Designing an antibody Fv against a Pirellulales carboxypeptidase regulatory-like domain

The target is a carboxypeptidase regulatory-like domain-containing protein from Pirellulales.

Target sequence, possibly one domain of the protein: MKRNAFLLGLALLLTTGCFGSSGPQLGKVHGTVTLDGQPLAGATVAFDPVAGGRTSEATTDAEGHFQLQFAAGAEGALLGEHSIRIHTFQARVLTDNGKVQDPGVPEKVPAKYNDETELKRTIERGENNFDFDLDSTQ

Starting Fv, with heavy (H:) and light (L:) chains each numbered sequentially: VH: QVQLQQWGAGLLKPSETLSLTCAVYGGYFFSNYWSWIRQPPGKGLEWIGEIDHTGGVHYNPSLKSRVTMSVDTSKNQFSLKVSSVTAADTAVYFCARVIFALQNIAVWGKGTTVTVSS VL: QSVLTQPPSASGTPGQRVSISCSGSSSNTGVNTVWWYQQLPGTAPKLLIFNGKKRPSGVPDRFSGSKSGTSASLAISGLRSEDEADYYCAAFDLINLEDVFGTGTKVTVL

Predicted structure:
Amino acid sequence: MKRNAFLLGLALLLTTGCFGSSGPQLGKVHGTVTLDGQPLAGATVAFDPVAGGRTSEATTDAEGHFQLQFAAGAEGALLGEHSIRIHTFQARVLTDNGKVQDPGVPEKVPAKYNDETELKRTIERGENNFDFDLDSTQ
Amino acid sequence: QVQLQQWGAGLLKPSETLSLTCAVYGGYFFSNYWSWIRQPPGKGLEWIGEIDHTGGVHYNPSLKSRVTMSVDTSKNQFSLKVSSVTAADTAVYFCARVIFALQNIAVWGKGTTVTVSS
Amino acid sequence: QSVLTQPPSASGTPGQRVSISCSGSSSNTGVNTVWWYQQLPGTAPKLLIFNGKKRPSGVPDRFSGSKSGTSASLAISGLRSEDEADYYCAAFDLINLEDVFGTGTKVTVL
């Protein structure tokens, strides 16, 4: 331990003042989502930073893989702890005269993984790989 | 296909509060950033801000002091309020999803014309 | 507020190719993909190009997008009278954390 209360405090202040000039610091995030052991395709994965700031999101592919986007063309998520929400719900789409254009998709993921999420992960600089093996039971 | 329907009062007096609402159909309300954009007569598009399903917001810094956005997840709706309006706030206001993840194509509401009397 | 710079107007005759430039900065178009919108008079903008060069279903392939450095371009080949509209580019700015729109280009078909 090279701990000194004065040095630790100074280092913390210096690191908070060293944000880059080209935008927020992002960590790249990828991984997989399964539900009951099967790839969960078409699911939305949202990483919401606990300390505040912009949420990063992705949609899983046919194999359940995702790659987070901070914005269109900007891969990754803010550094630090995130709450993760995963859901499949898509609302029904109606035409102007009330006909069903798209029947939507029901929610397949329990609330403990979305509205009442217990999922947390910490994003570090560089590559981050997170897998979510979800159970449809409570 | 995501569809957006918007409504609100279109004629205001100076100092009143502009209030608009947008309903989202056919999409992931919980998975998107929802935006308000305005277009003054004969001018270009101005981004006002965005909101997510948790109520997290990011506003255009030049408007931030007068703008409040909110979300009602039970109705898949998000709303805009602009306080202390002046003639400079006269514009067509659009709700939209403009720039987001690869599978969520941008979509715009039809617009609401807001006129602030002088 | 950052803006993306576009020429105020462009014109051509039916069948010609028209190109619209979009100039941004290292914090927006330089690092992020560019989106293009068509706005017919009295209507909401309609997406033409997303993620730099992809087209939504229903957008003809005579609309194409490209980017080099901080500058992007929308090309309209085989110009038709229905292409007479305003065109806007857009991108996300990573420093200011905001969506940035272009100044708009009015395309006239002669």
């Amino acid at each position: 331990m090279k701990r000194n209360a004065f040095l630790l405090g100074l280092a913390l202040l210096l690191t908070t003042g060293c944000f880059g000039s080209s935008g927020p610091q992002l960590g790249k995030v990828h991984g997989t989502v399964t539900l009951d052991g099967q790839p969960l395709a078409g699911a939305t994965v949202a990483f919401d930073p606990v300390a505040g700031g912009r949420t990063s999101e992705a949609t899983t592919d046919a194999e359940g893989h995702f790659q987070l986007q901070f914005a269109a063309g900007a891969e990754g998520a803010l550094l630090g702890e995130h709450s993760i929400r995963i859901h499949t719900f898509q609302a029904r789409v109606l035409t102007d005269n009330g006909k069903v254009q798209d029947p939507g998709v029901p929610e397949k993921v329990p609330a403990k993984y979305n509205d009442e999420t217990e999922l947390k992960r910490t994003i570090e600089r560089g590559e981050n790989n997170f897998d979510f093996d979800l159970d449809s039971t409570q | 296909q995501v569809q957006l329907q918007q409504w609100g009062a279109g004629l205001l007096k100076p100092s009143e509060t502009l209030s608009l609402t947008c309903a989202v159909y056919g999409g992931y309300f919980f998975s998107n950033y929802w935006s308000w954009i305005r277009q003054p007569p004969g001018k270009g598009l101005e981004w006002i801000g965005e909101i997510d399903h948790t109520g997290g917001v990011h506003y255009n810094p030049s408007l931030k002091s007068r703008v409040t956005m909110s979300v009602d997840t039970s109705k898949n709706q998000f709303s805009l309020k602009v306080s202390s309006v002046t003639a400079a706030d006269t514009a067509v206001y659009f709700c939209a999803r403009v720039i987001f993840a690869l599978q969520n194509i941008a979509v715009w509401g039809k617009g609401t014309t807001v006129t602030v009397s002088s | 507020q950052s803006v993306l710079t576009q020429p105020p107007s462009a014109s051509g005759t039916p069948g010609q190719r028209v190109s619209i430039s979009c100039s941004g900065s290292s914090s927006n178009t330089g690092v992020n993909t560019v989106w293009w919108y068509q706005q017919l008079p009295g209507t909401a903008p309609k997406l033409l190009i997303f993620n730099g060069k992809k087209r939504p279903s229903g957008v003809p392939d005579r609309f194409s997008g490209s980017k080099s450095g901080t500058s992007a371009s929308l090309a309209i080949s085989g110009l038709r009278s229905e292409d007479e509209a305003d065109y806007y580019c857009a991108a996300f700015d990573l420093i200011n954390l905001e969506d940035v729109f272009g100044t708009g280009t009015k395309v006239t078909v002669l």

All structures and binding effects described here are predicted by computation, not measured.

What happens when L:N32V replaces a polar amide in CDR-L1 with a small hydrophobic side chain? The mutant ranks better than the starting design and becomes the reference, the design that new edits are made on and compared with. The starting Fv cannot be placed on the target with confidence, whereas this one can, with L:Val32 just grazing target Gly73. So faint a contact hardly explains the gain. Valine may instead help by shaping the loop.

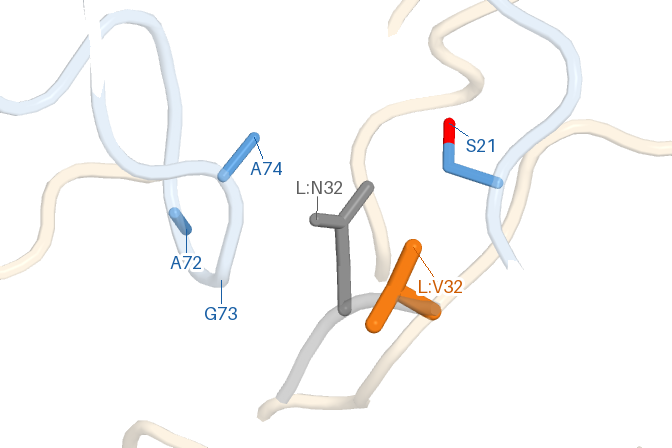
L:N32V near target Ser21, Ala72, Gly73 and Ala74, with the old side chain in gray, the new one in orange and target residues in blue. Only one of the repeated predictions is pictured each time, with dashes for its possible hydrogen bonds; the discussion ignores those that don't recur across predictions.

How does L:L94W, which enlarges a hydrophobic side chain in CDR-L3, affect the design? It is predicted to bind far worse, and the leucine stays. In the reference, L:Leu94 rests against target Phe70 and Ala74, a nonpolar pair well suited to an aliphatic side chain. With tryptophan, no reliable binding arrangement emerges. A likely reading is that the rigid indole is too large for this spot, so being hydrophobic is not enough.

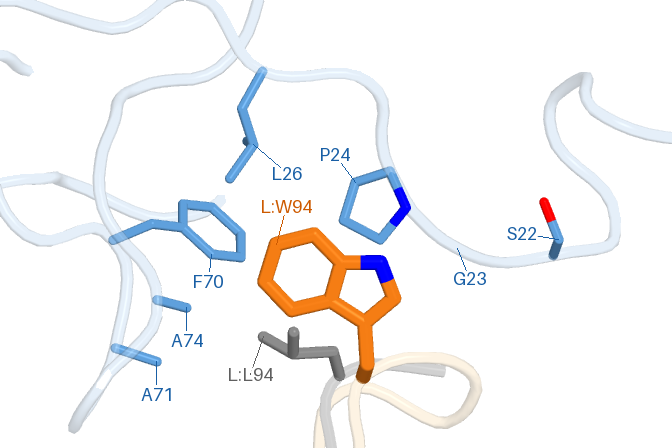
L:L94W with target residues including Pro24, Phe70, Ala71 and Ala74.

What comes of H:T54V/L:N51L, which makes one position in CDR-H2 and one in CDR-L2 nonpolar? The pair is computed to be unfavorable and is dropped. Beforehand, H:Thr54 only brushes target Asp48 and L:Asn51 has no consistent partner on the target. Afterward, the Fv's placement is uncertain. Valine offers nothing to a nearby carboxylate, but these sparse contacts do not explain the loss, and either edit could be responsible.

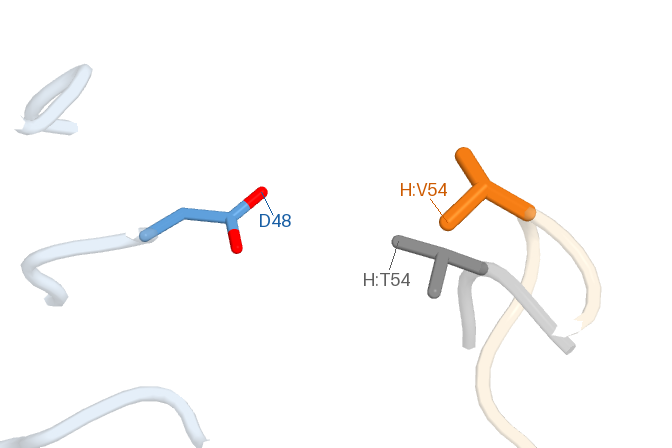
H:T54V beside target Asp48.

And H:G27K/L:F92P, which puts lysine in CDR-H1 and proline in CDR-L3? This mutant ranks far worse, so neither edit is kept. In the reference, H:Gly27 lightly touches target Ala91, while L:Phe92 lies against target Arg54 and Ala71. The mutant has no dependable docked structure. An aromatic ring is a good partner for both an arginine side chain and an alanine methyl group, and proline removes it while constraining the backbone. Replacing glycine may also disturb CDR-H1, so the cause cannot be narrowed to one edit.

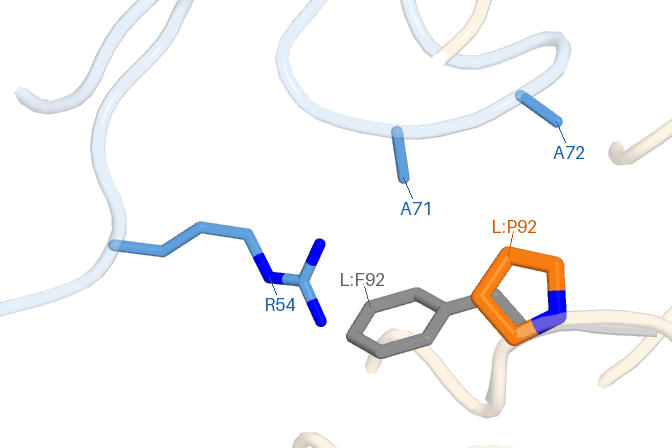
L:F92P with target Arg54, Ala71 and Ala72.

What does an aromatic ring in CDR-H1 do, as in H:N32Y? Predicted binding is about the same, and the reference stands. Asparagine and tyrosine both make only glancing contact with target Glu57, and in the mutant H:Phe100 loses its packing against that glutamate. The larger side chain apparently finds no useful new surface to cover.

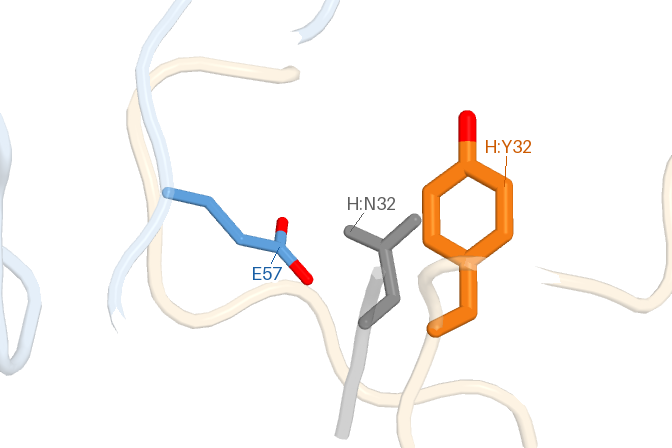
H:N32Y beside target Glu57.

How does CDR-L3 respond to the negative charge of L:I95E? The mutant ranks about level with the reference and is not adopted. L:Ile95 sits against target Ser22. Glutamate keeps that contact and adds a hydrogen bond to the serine, while L:Leu97 gains packing with target Pro24. The cost of partly removing a carboxylate from water may offset these additions, a reminder that a new hydrogen bond need not improve a design.

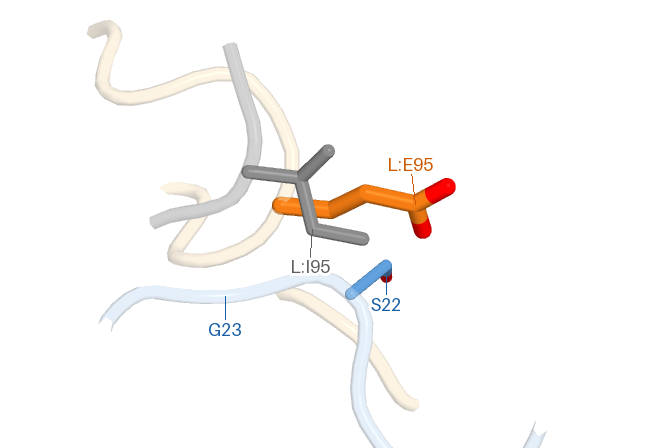
L:I95E with target Ser22 and Gly23.

What follows when H:A101T/L:F92Q brings polar side chains into both CDR3 loops? The result is expected to be a weaker binder and is set aside. The reference has H:Ala101 against target Gln69 and L:Phe92 against target Arg54 and Ala71, but the mutant cannot be positioned reliably. Both mutants that replace L:Phe92 lose ground, which suggests that its ring matters. Each carries a second edit, however, so this remains an inference.

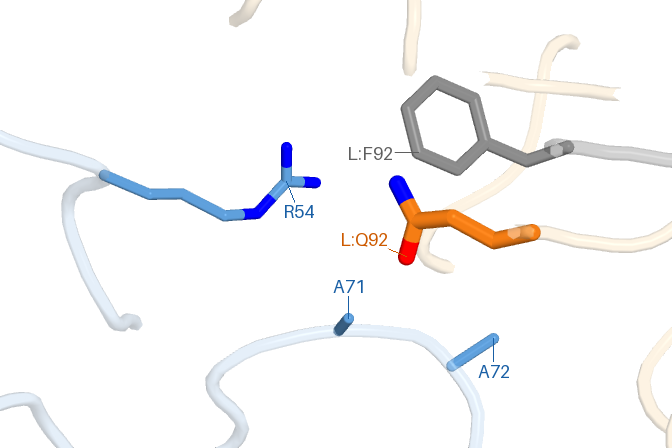
L:F92Q with target Arg54, Ala71 and Ala72.

What is the effect of two prolines in CDR-H3, H:F100P/H:L102P? They are predicted to diminish binding and are discarded. H:Phe100 had been leaning on target Glu57, while H:Leu102 had no persistent contact, and with the prolines the complex becomes uncertain. Proline restricts the backbone and lacks an amide hydrogen, so a changed loop shape is as plausible a cause as the missing ring.

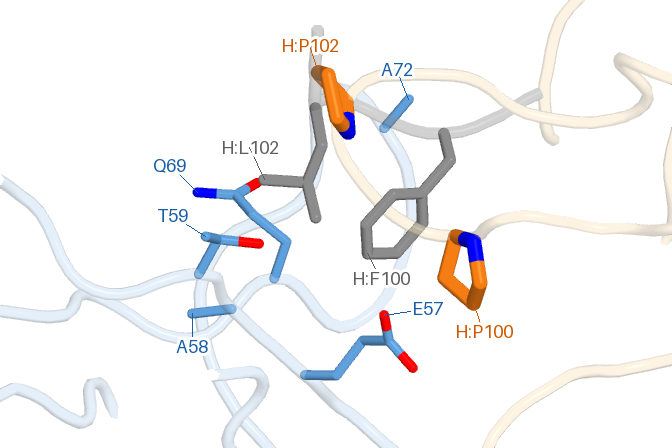
H:F100P/H:L102P with target Glu57, Ala58, Thr59, Gln69 and Ala72.

Where does H:G56F/L:T33Y lead, with its aromatic side chains in CDR-H2 and CDR-L1? The pair is computed to be favorable, and both edits enter the reference. H:Gly56 had no stable contact, whereas H:Phe56 covers target Gly52 and Gly53. L:Thr33 only skimmed target Ala72 and Gly73, whereas L:Tyr33 packs against both and forms a backbone-to-backbone hydrogen bond with Ala72, although L:Trp35 loses its contact with that alanine. Glycine and alanine leave the target's backbone exposed, offering a surface on which a flat ring can lie. That reasoning suits both edits, and their contributions cannot be separated here.

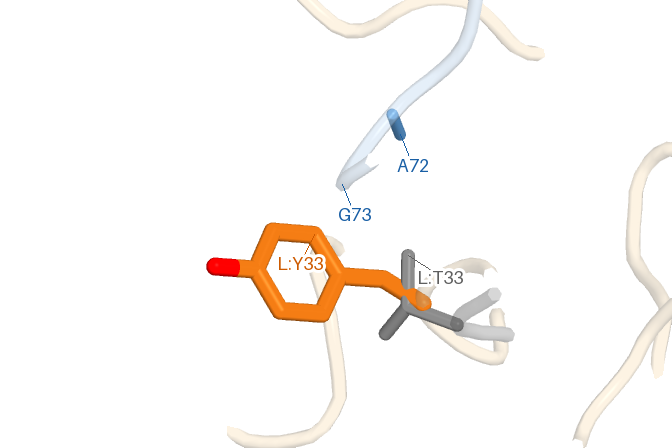
L:T33Y with target Ala72 and Gly73, the old binder overlaid on the new pose.

What about H:F100E/L:N51G, an acid in CDR-H3 together with a glycine in CDR-L2? This mutant is predicted to bind far worse, leaving the reference unchanged. Before the edits, H:Phe100 packs against target Glu57 and L:Asn51 grazes target Ala72. After them, no convincing placement remains. Glutamate next to target Glu57 would bring like charges together, a plausible penalty, though the glycine could also loosen CDR-L2.

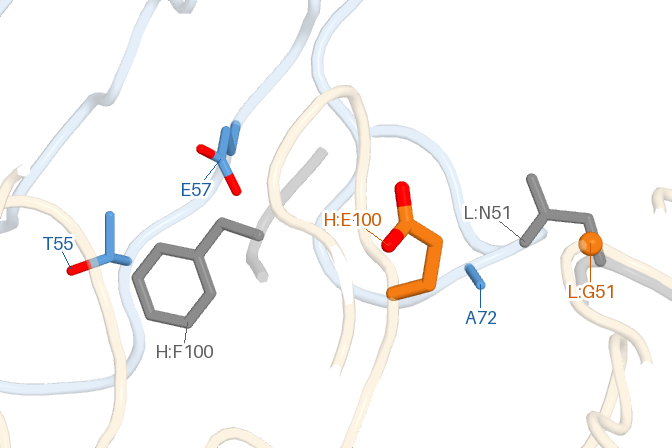
H:F100E/L:N51G with target Thr55, Glu57 and Ala72, the mutant overlaid on the earlier design's pose.

Does a longer side chain in CDR-H3, H:A101L, change anything? The edit is computed to be roughly neutral and is not carried forward. In the current reference, H:Ala101 makes only marginal contact with target Glu57 and Thr59. Leucine settles against target Ser56, Glu57 and Ala71. There is evidently room for it, but this surface is partly polar, and covering it with hydrocarbon may bring little net benefit.

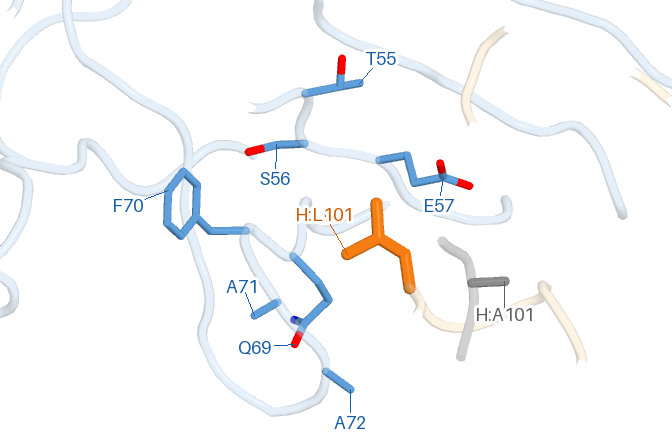
H:A101L with target residues including Ser56, Glu57 and Ala71, the old binder overlaid on the new pose.

How does H:T54R fare, with a long, positively charged side chain in CDR-H2? It is predicted to boost binding, and the mutant becomes the reference. H:Thr54 has no lasting contact at this stage. H:Arg54 reaches target Asp48, packs against it, and hydrogen bonds to the backbone of target Pro49 and Gly53. Elsewhere, H:Phe30 gains a backbone hydrogen bond to target Arg85, and H:Tyr33 comes to rest on target Thr55. Arginine probably suits this site because it carries several hydrogen bond donors out to exposed carbonyls near an acidic residue. The valine tried earlier has neither the reach nor the donors.

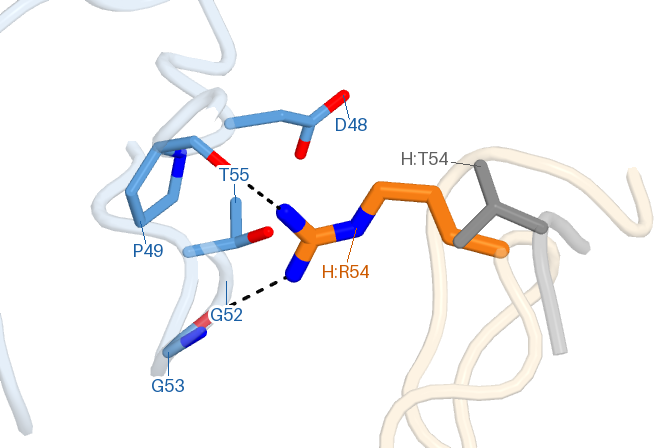
H:T54R with target Asp48, Pro49, Gly52, Gly53 and Thr55.

What if L:Y33V exchanges the CDR-L1 tyrosine for a compact, branched side chain? The mutant ranks worse, so tyrosine is retained. Valine still packs against target Ala72, but the backbone hydrogen bond to that residue and the contact with target Gly73 disappear, and the Fv shifts on the target. This single edit isolates a contribution from L:Tyr33. Valine resembles the original threonine in shape, and neither forms that hydrogen bond, so the ring may help hold the two backbones together.

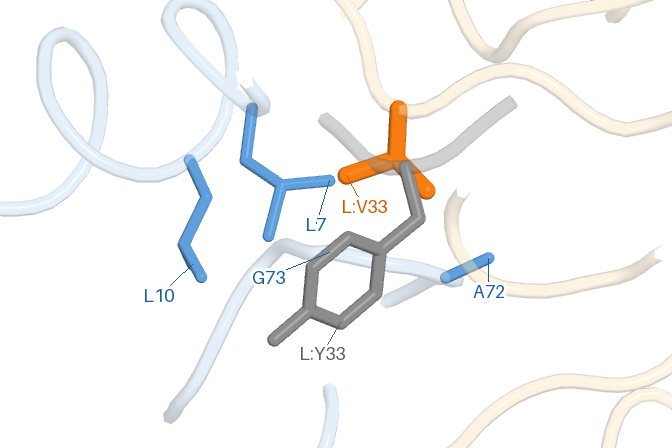
L:Y33V with target Leu7, Leu10, Ala72 and Gly73, the old binder overlaid on the new pose.

What results from H:H58L, an aliphatic side chain in place of an imidazole in CDR-H2? This mutant is expected to be a stronger binder and takes over as the reference. H:His58 packed against target Arg54, which H:Leu58 scarcely reaches. Meanwhile, H:Phe56 gives up target Gly52 and packs against that arginine instead. Since the edited residue itself loses contact, the benefit may be indirect, with leucine letting the nearby ring find a more suitable partner.

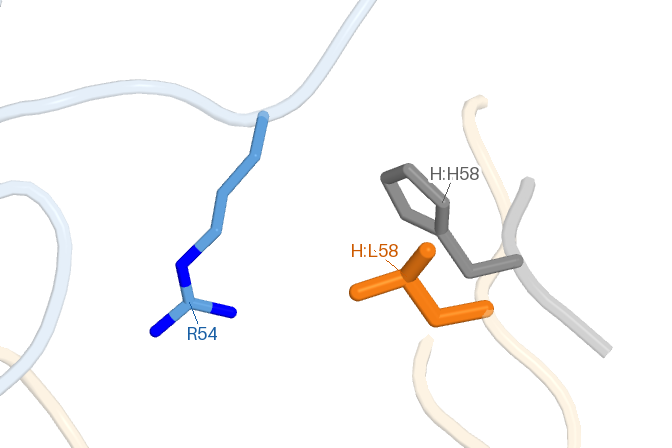
H:H58L beside target Arg54.

How much difference does removing a hydroxyl from CDR-H1 make, as in H:Y28F? The mutant ranks about the same, and the reference keeps its tyrosine. H:Tyr28 lies against target His87, Phe89 and Asp115 and hydrogen bonds to the aspartate. Phenylalanine retains only the contact with target Phe89, and L:Leu97 also loses its packing with target Pro24. The level outcome suggests that the lost contacts add little on balance, while leaving open how much the shared aromatic contact contributes.

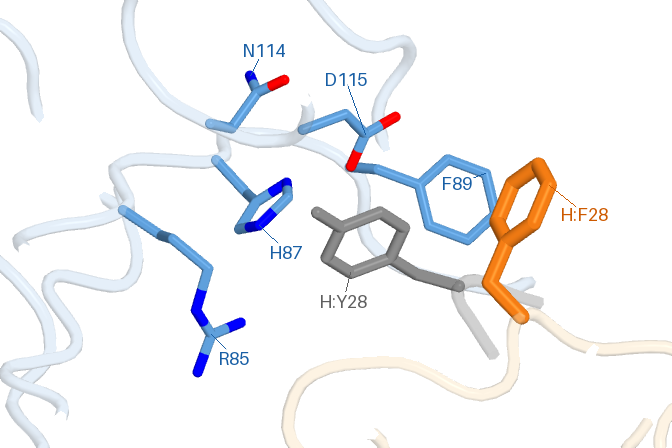
H:Y28F with target Arg85, His87, Phe89, Asn114 and Asp115.

What does a positive charge in CDR-L3 do, as in L:L94K? The edit is computed to be unfavorable and is not kept. Leucine's packing against target Phe70 and Ala74 gives way to faint lysine contacts with target Gly23, Pro24 and Gly73. L:Tyr33 also loses its backbone hydrogen bond with target Ala72. Taken with the tryptophan mutant, this points to a patch that prefers a nonpolar side chain of moderate size.

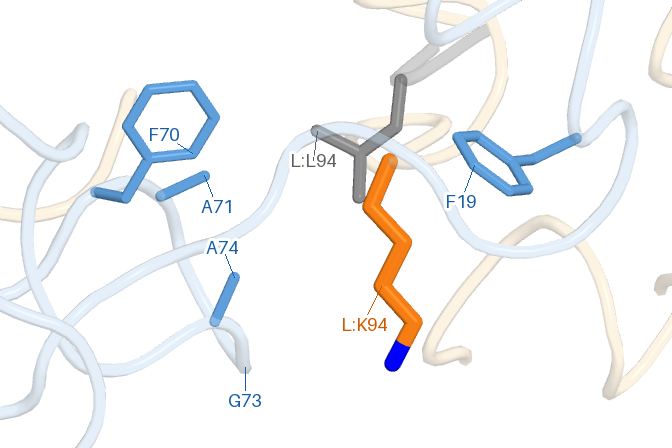
L:L94K with target Phe19, Phe70, Ala71, Gly73 and Ala74.

The best design overall carries H:T54R/H:G56F/H:H58L/L:N32V/L:T33Y. It ranks far better than the starting Fv, and its interface is predicted with moderate confidence.

Its sequence is: VH: QVQLQQWGAGLLKPSETLSLTCAVYGGYFFSNYWSWIRQPPGKGLEWIGEIDHRGFVLYNPSLKSRVTMSVDTSKNQFSLKVSSVTAADTAVYFCARVIFALQNIAVWGKGTTVTVSS VL: QSVLTQPPSASGTPGQRVSISCSGSSSNTGVVYVWWYQQLPGTAPKLLIFNGKKRPSGVPDRFSGSKSGTSASLAISGLRSEDEADYYCAAFDLINLEDVFGTGTKVTVL

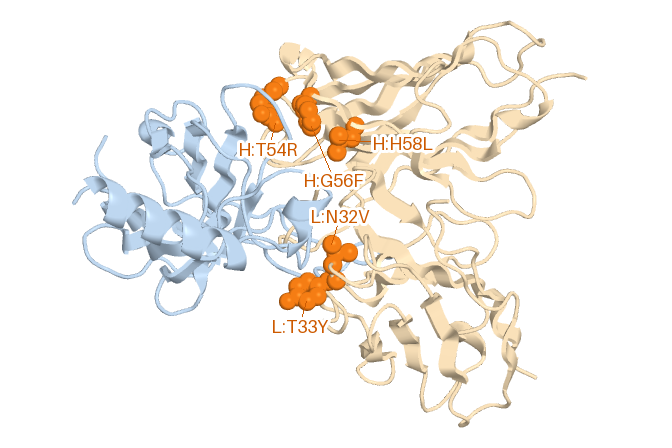
The whole final complex, with the target in pale blue, the binder in pale orange and side chains that differ from the start as orange spheres.

What, then, does this target want from a binder? Along target Phe70 to Ala74, the predictions favor aromatic and aliphatic side chains from the light chain. Single edits support tyrosine at L:33, lying over target Ala72 and Gly73 with a backbone hydrogen bond, and leucine at L:94, against target Phe70 and Ala74. Valine is favored over asparagine at L:32, though it hardly touches the target. In the final model, L:Phe92 spans target Arg54 and Ala71, L:Trp35 is back against target Ala72, and L:Leu97 meets target Pro24 and Phe70.

Along target Asp48 to Glu57, the predictions favor a long hydrogen bond donor with rings nearby. H:Arg54 lies against target Asp48 and bonds to target Thr55 and the backbone of Pro49 and Gly53. H:Phe56 covers target Gly53 and Arg54, with leucine preferred to histidine at H:58, and H:Phe100 rests on target Glu57. The model also has a salt bridge from H:Glu50 to target Arg54, and hydrogen bonds linking H:Tyr33, H:Phe30 and H:Gln1 to target Thr55, Arg85 and Leu94 respectively, although no edit tests those binder positions. Either tyrosine or phenylalanine serves at H:28, and the replacements tried alone at H:32, H:101 and L:95 bring no clear gain.

The predictions argue against tryptophan or lysine at L:94 and against valine at L:33. Less firmly, because the evidence comes from paired edits, they favor keeping the rings of L:Phe92 and H:Phe100, avoiding prolines at the CDR3 positions tried, and keeping negative charge away from target Glu57.